# Refining a minibinder against a Sigma-70 family sigma factor

The starting design was a helical minibinder of 85 residues, modelled against a largely helical surface of a Sigma-70 family RNA polymerase sigma factor from Propionibacteriales. The target sequence may represent a single domain of that protein.

Target: MARRRDFSDWATDNSAPLFRRALLLTGDWHRAEDLVQETLAKLYVSWARVDLDRNATGYAMRTLFHVFVSDRRRRPAEVALVDVVPERPEPGRDLDLRLDLAKILAVLSPQERFVVVSRYLDDLSVEEVARMLGRTRSWVRTTSHRALRRIQTAAPSPLTSSLLT

Starting design: SRRRERFERLLIIFFILFYALDAFVGGNDGDPEFKKLIREFEEALRQGNPDERFRSLRRLIRAARRFLQRVINALIRRERRRERQ

Predicted starting complex, target first:
Amino acid sequence: MARRRDFSDWATDNSAPLFRRALLLTGDWHRAEDLVQETLAKLYVSWARVDLDRNATGYAMRTLFHVFVSDRRRRPAEVALVDVVPERPEPGRDLDLRLDLAKILAVLSPQERFVVVSRYLDDLSVEEVARMLGRTRSWVRTTSHRALRRIQTAAPSPLTSSLLT
Amino acid sequence: SRRRERFERLLIIFFILFYALDAFVGGNDGDPEFKKLIREFEEALRQGNPDERFRSLRRLIRAARRFLQRVINALIRRERRRERQ
Repeated sequence: MARRRDFSDWATDNSAPLFRRALLLTGDWHRAEDLVQETLAKLYVSWARVDLDRNATGYAMRTLFHVFVSDRRRRPAEVALVDVVPERPEPGRDLDLRLDLAKILAVLSPQERFVVVSRYLDDLSVEEVARMLGRTRSWVRTTSHRALRRIQTAAPSPLTSSLLT
Repeated sequence: SRRRERFERLLIIFFILFYALDAFVGGNDGDPEFKKLIREFEEALRQGNPDERFRSLRRLIRAARRFLQRVINALIRRERRRERQ
């Protein structure tokens, strides 16, 4: 008989994709650990239902999304970017301009950051992200477009314009 | 122009990947694969043919994604080993 999968065994085998996503979202190992721990705790509470549906990976990613967007410690970047960015020497890899991608990603809302990571770092399609998050394709397209526009505005040309002419 | 907007979008995506790699690799000083990626990006920007430049940047985005995946997976495996001790 196929038993209800032991949650601990499933988590051991399947937490790596969650950790990778959490690291991309937070940029910090300890914050990623906290995010994954909370996600796994919520999955544990629901495990009988989740395992029965045979879509634990989908539930895990959706739970990660909701935990990430509800985390008040990740306030919108407008406040955090200016006041709390730690000072460190920037690499000298500027193409005539100093580009601080940390500041650029920090301007995204939690929803926008999750979508950008999923769509463009993990190369998931609009349809795949919509299915994963339980959202419409239209919502994903709109969120993606808004996120890329925010990034473009936060790091305006001259870099991108001069390189394209 | 629609082509310029698509190229700018790819540049933004590549810079996001570049920053992620820098954060997890610790800069471009010692990692030969990261250095190679940067050189190839610079060469792609020098392409005079817009179609070749576009194709080169798409290829670089795929390479950067694969590299990032390997780097993060290795980091996770390393931290898992430490936790077992």

Binder helix 1 laid I12, I13, F15, I16, L17 and Y19 across a hydrophobic surface that included target L101, Y120, L121, I151 and L159. On helix 3, binder L68, I72, L75, I76 and E79 covered target A16, F19, R20, L24 and W29, while binder R65 formed a salt bridge with target D123. Helix 2 placed binder L45 against target L163.

All structures and binding effects described here were predicted by computation, and none was measured. Each step was compared with the reference, meaning the best design so far, and every replacement was in the binder.

## Step 1: L17F + F18V

With L17F + F18V, the variant underperformed the starting design in silico. Binder L17 had rested against target L121, whereas binder F18 had no consistent partner. The variant could not be placed reliably on the target. An aromatic ring may have fitted poorly where leucine had been, but this pair alone could not assign the loss.

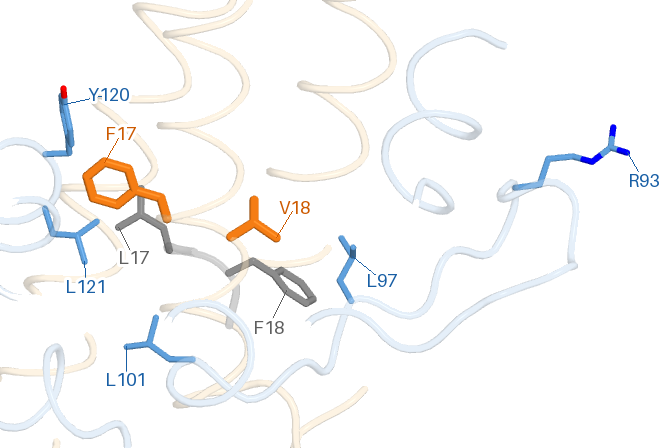
L17F + F18V near target L101, Y120 and L121, with old side chains in gray, new ones in orange and target residues in blue. These views use one predicted model apiece and draw its polar contacts as dashes; a bond that most other predictions lack is treated as absent in the text.

## Step 2: N28R + R65Y

Predicted binding was greatly reduced by N28R + R65Y. Binder N28 lay in a loop without lasting target contacts, but binder R65 had both paired with target D123 and hydrogen-bonded to the backbone of target Y120. No dependable binding mode emerged. A rigid tyrosine ring plausibly suited this polar site badly, although the loop replacement may have contributed.

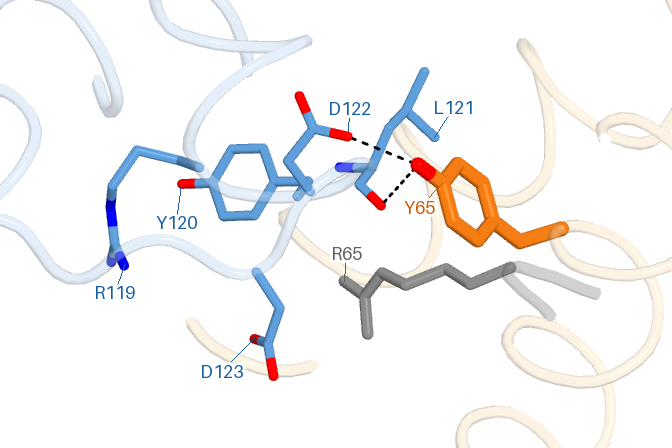
R65Y beside target residues R119 to D123.

## Step 3: L68W + I72D

The L68W + I72D variant underperformed by a wide margin in silico. Both original side chains had touched target L24, and binder I72 also met target R20. The variant's placement was uncertain. Tryptophan may have crowded the patch, and burying aspartate would carry the cost of stripping water from a charge.

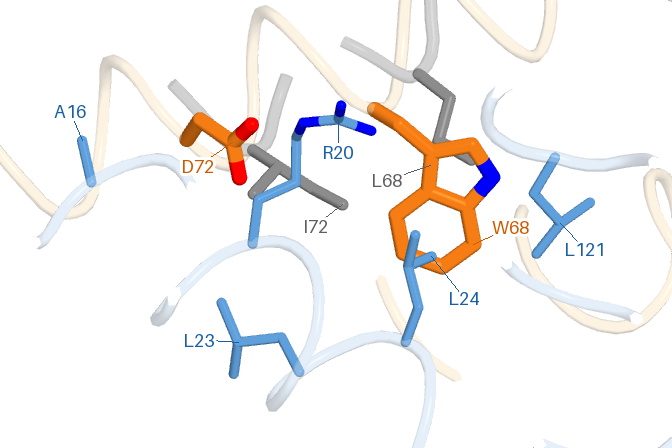
L68W + I72D, overlaid on the reference pose, near target R20, L23 and L24.

## Step 4: E8Y + L68Y

Introducing two tyrosines, E8Y + L68Y, sharply reduced predicted binding. Binder E8 had hydrogen-bonded to target Q152, and binder L68 had contacted target L24. The new contacts could not be established. A second loss involving a large ring at binder position 68 suggested limited room there, though neither ring was tested alone.

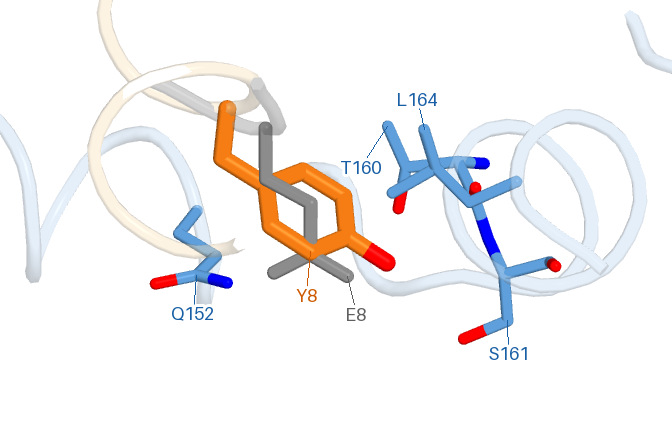
E8Y, overlaid on the reference pose, near target Q152, T160, S161 and L164.

## Step 5: L17F

On its own, L17F strongly underperformed in silico. Exchanging the leucine that met target L121 was enough to leave the complex poorly defined. Since both side chains are hydrophobic, size or shape was the likely problem. The smaller loss in step 1 hinted that F18V had partly compensated, for reasons the contacts did not reveal.

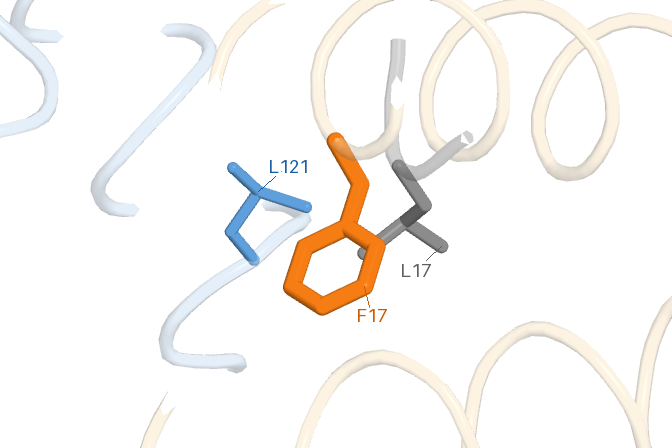
L17F next to target L121.

## Step 6: N28W

The loop replacement N28W reduced predicted binding. Neither asparagine nor tryptophan engaged the target consistently, and binder L11 even gained a contact with target L163. The contacts therefore did not explain the loss, and the starting design remained the reference.

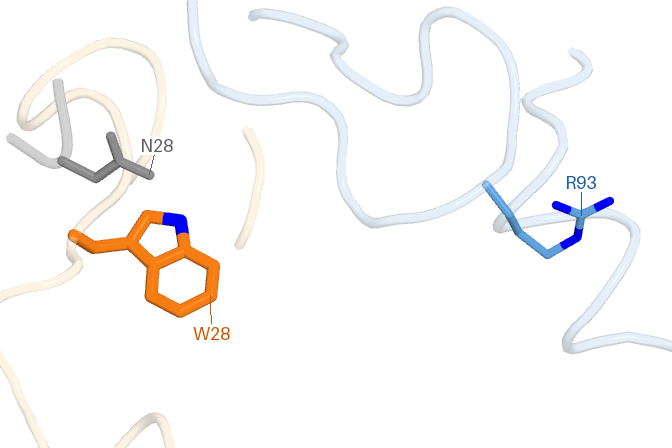
N28W shown with target R93.

## Step 7: F24D + E79F

A large reduction in predicted binding followed F24D + E79F. Binder F24 had lain against target L23, and binder E79 against target W29; the variant had no trustworthy pose. Putting a carboxylate beside a target leucine was a plausible cause, but the two replacements were not separated.

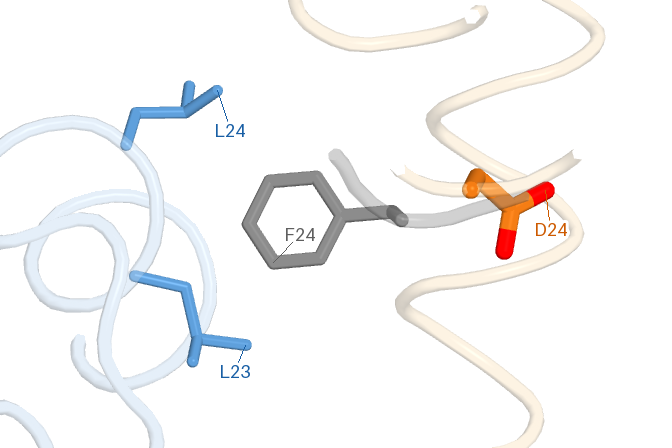
F24D, overlaid on the reference pose, beside target L23 and L24.

## Step 8: R6E + I16L

The R6E + I16L variant outperformed the starting design in silico and became the reference. Binder position 6 made no regular target contact before or after. Binder I16 had touched target L121 and I151, whereas L16 retained only the latter. Leucine's different branching may have suited the helix or the hydrophobic site, and glutamate may have eased repulsion in the binder's arginine-rich N-terminus. The contacts alone did not account for the gain.

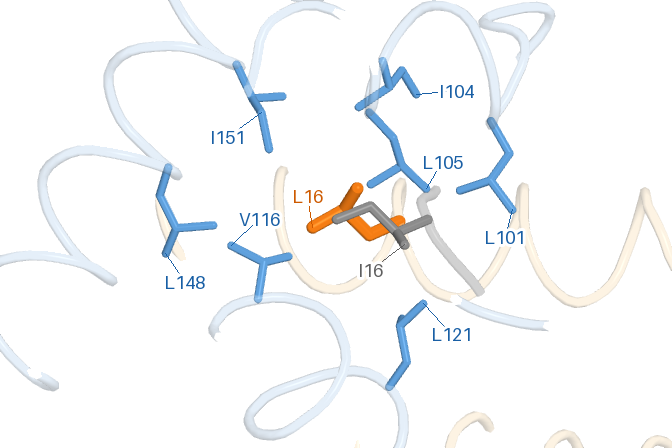
I16L among target L101, I104, L121, L148 and I151.

## Step 9: I13L + L68A

Against the new reference, I13L + L68A underperformed heavily in silico. Binder I13 had leaned on target Y120, while binder L68 only grazed target L24. The variant's position could not be resolved. Either altered shape beside the target tyrosine or lost hydrophobic bulk on helix 3 could have been responsible.

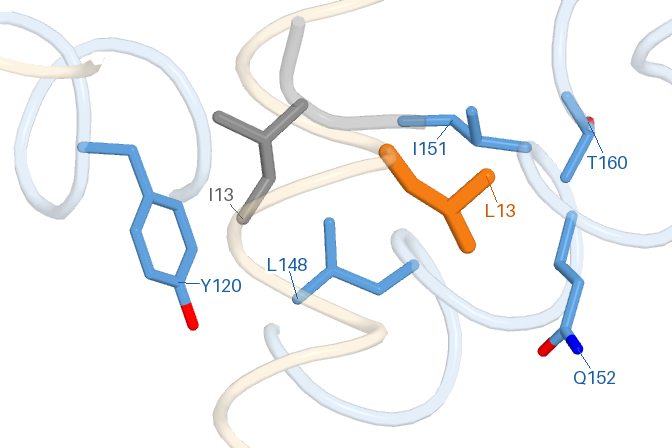
I13L near target Y120, L148 and I151.

## Step 10: R9E + D22K

Predicted binding was improved by the two charge reversals R9E + D22K, and both were carried forward. Binder E9 kept the contact with target L148 but lacked arginine's hydrogen bond to target Y120. Binder D22 had had no stable partner, whereas K22 hydrogen-bonded to the backbone of target L97, and binder Y19 gained a hydrogen bond to the backbone of target D96.

Lysine is long and can donate a hydrogen bond to a backbone carbonyl, which a charged aspartate cannot. That may have helped, although neither replacement could be credited individually.

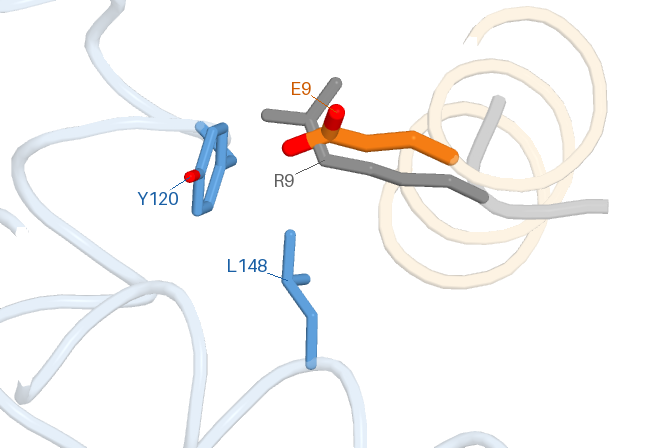
R9E beside target Y120 and L148.

## Step 11: Y19F + A20L

Together, Y19F + A20L reduced predicted binding. Without its hydroxyl, binder residue 19 no longer bonded to target D96; it left target L99, D100 and L101, kept I104, and met P156 and L159. Binder L20 pressed against target L101 and L121, which alanine had only brushed. The binder shifted and gained other contacts, including a hydrogen bond from its N73 to target R20. Those additions apparently did not offset the disturbed fit.

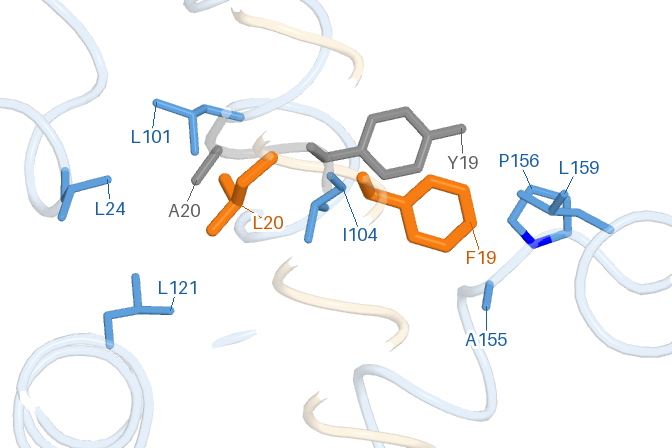
Y19F + A20L among target L101, I104, L121, P156 and L159.

## Step 12: E9A + E79P

The pair E9A + E79P underperformed the reference in silico. Binder A9 scarcely reached target L148, and binder P79 lost the contact with target W29. The pose moved, bringing binder L11 to target L163 and breaking the bond between binder Y19 and target D96. Both side chains offered less reach, and proline, which lacks a backbone amide hydrogen, may also have distorted helix 3.

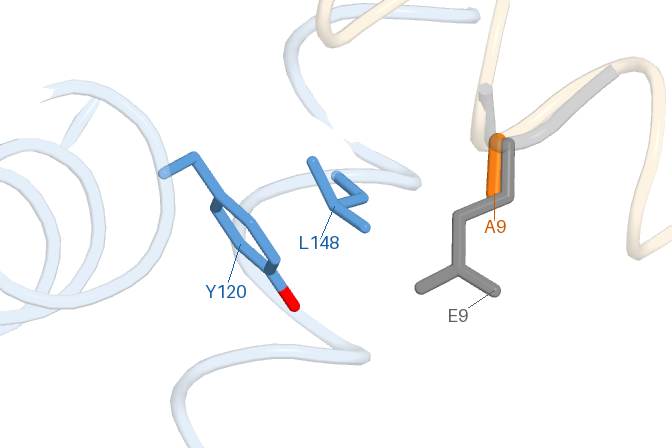
E9A beside target Y120 and L148.

## Step 13: I72F

Predicted binding was reduced with I72F. Phenylalanine preserved isoleucine's contacts with target R20 and L24 and added target L23. Touching more of the target was thus no guarantee of a better design, and the rigid ring may have been too bulky for this site.

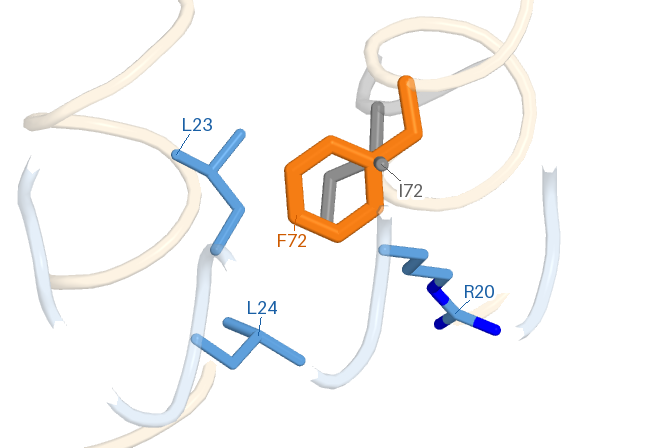
I72F against target R20, L23 and L24.

## Step 14: I13L

Tested alone, I13L greatly reduced predicted binding. Leucine still met target Y120, binder E8 gained a salt bridge with target R149, and binder N73 hydrogen-bonded to target R20. These contacts left the loss unexplained, though isoleucine's branching next to the backbone may have mattered. The result suggested that I13L could have sufficed for the loss in step 9.

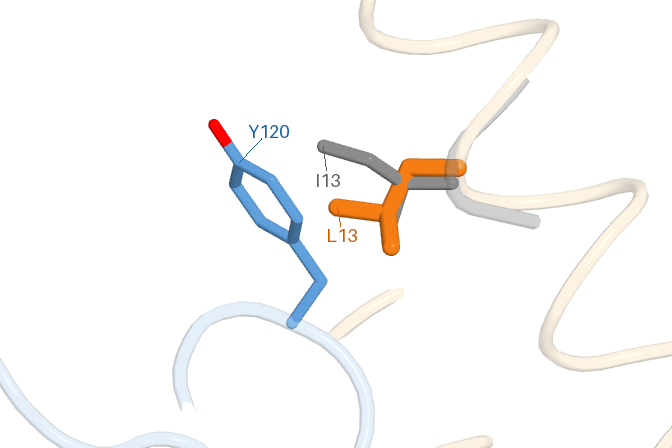
I13L next to target Y120.

## Step 15: I72L

The replacement I72L outperformed the reference in silico and was retained. Binder L72 contacted target R20 and L24, as before, and also L23. Elsewhere, binder F15 reached target L163, binder L75 reached target L23, and binder N73 hydrogen-bonded to target R20. Phenylalanine at position 72 had touched the same target residues with the opposite outcome, so leucine's advantage probably lay in reaching them with a smaller, more adaptable side chain.

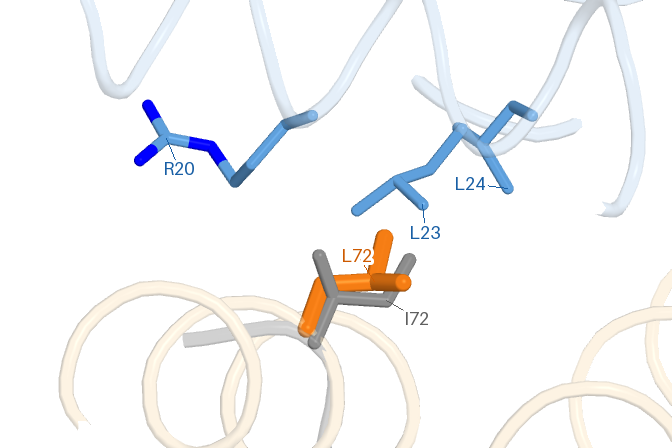
I72L against target R20, L23 and L24.

## Step 16: Y19I + R65Q

After Y19I + R65Q, predicted binding was essentially unchanged, and the reference was kept. Binder I19 held target L101 and I104 but lost L99. Binder Q65 preserved the hydrogen bond to the backbone of target Y120 and still touched target D123, without a salt bridge. Unless the two replacements offset each other, a flexible hydrogen-bond donor seemed sufficient at position 65.

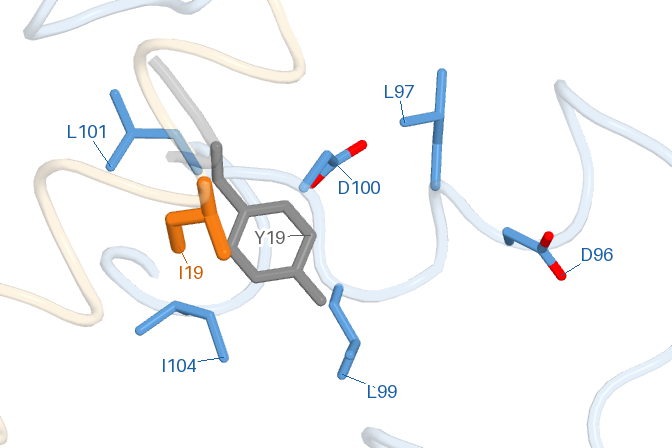
Y19I near target D96, L99, L101 and I104.

## Step 17: E79M

The E79M variant roughly matched the reference in silico and was not adopted. Methionine lay against target W29 as glutamate had, while binder F15 lost its contact with target L163. This suggested that a long, flexible side chain beside the tryptophan mattered more than its charge.

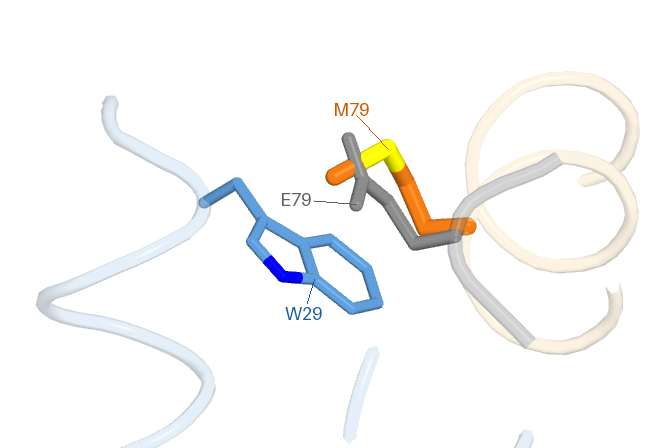
E79M next to target W29.

## The resulting design

The best design came from step 15 and carried R6E + R9E + I16L + D22K + I72L. It far outperformed the starting design in silico, and its interface was predicted with confidence.

Final sequence: SRRREEFEELLIIFFLLFYALKAFVGGNDGDPEFKKLIREFEEALRQGNPDERFRSLRRLIRAARRFLQRVLNALIRRERRRERQ

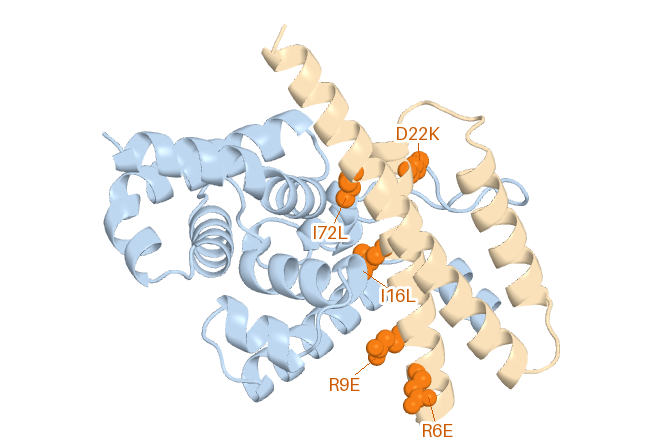
The whole final complex, with the target in pale blue, the binder in pale orange and the side chains that differ from the start as orange spheres.

## What the predictions favored

The predictions favored closely fitted hydrophobic side chains on two helices. On helix 1, these were binder I13 against target Y120, binder L17 against target L121, and binder L16, introduced as part of a pair, against target I151. On helix 3, leucine was the best residue tried at binder position 72, facing target R20, L23 and L24. Binder F24, L68, L75 and I76 covered the surrounding patch.

Other positions appeared more tolerant. Binder position 65 accepted arginine or glutamine as a donor to the backbone of target Y120, position 19 accepted tyrosine or isoleucine beside target L101 and I104, and position 79 accepted glutamate or methionine against target W29. Binder E6, E9 and K22 were favored, but only as members of pairs.

The clearest replacements to avoid were I13L and L17F, followed by I72F and N28W, each of which reduced predicted binding alone. Paired replacements argued less directly against aspartate at hydrophobic binder positions 24 and 72, large rings at 65 and 68, and proline in helix 3. At the hydrophobic center of this interface, predicted binding appeared to depend on exact side-chain shape, down to the choice between leucine and isoleucine.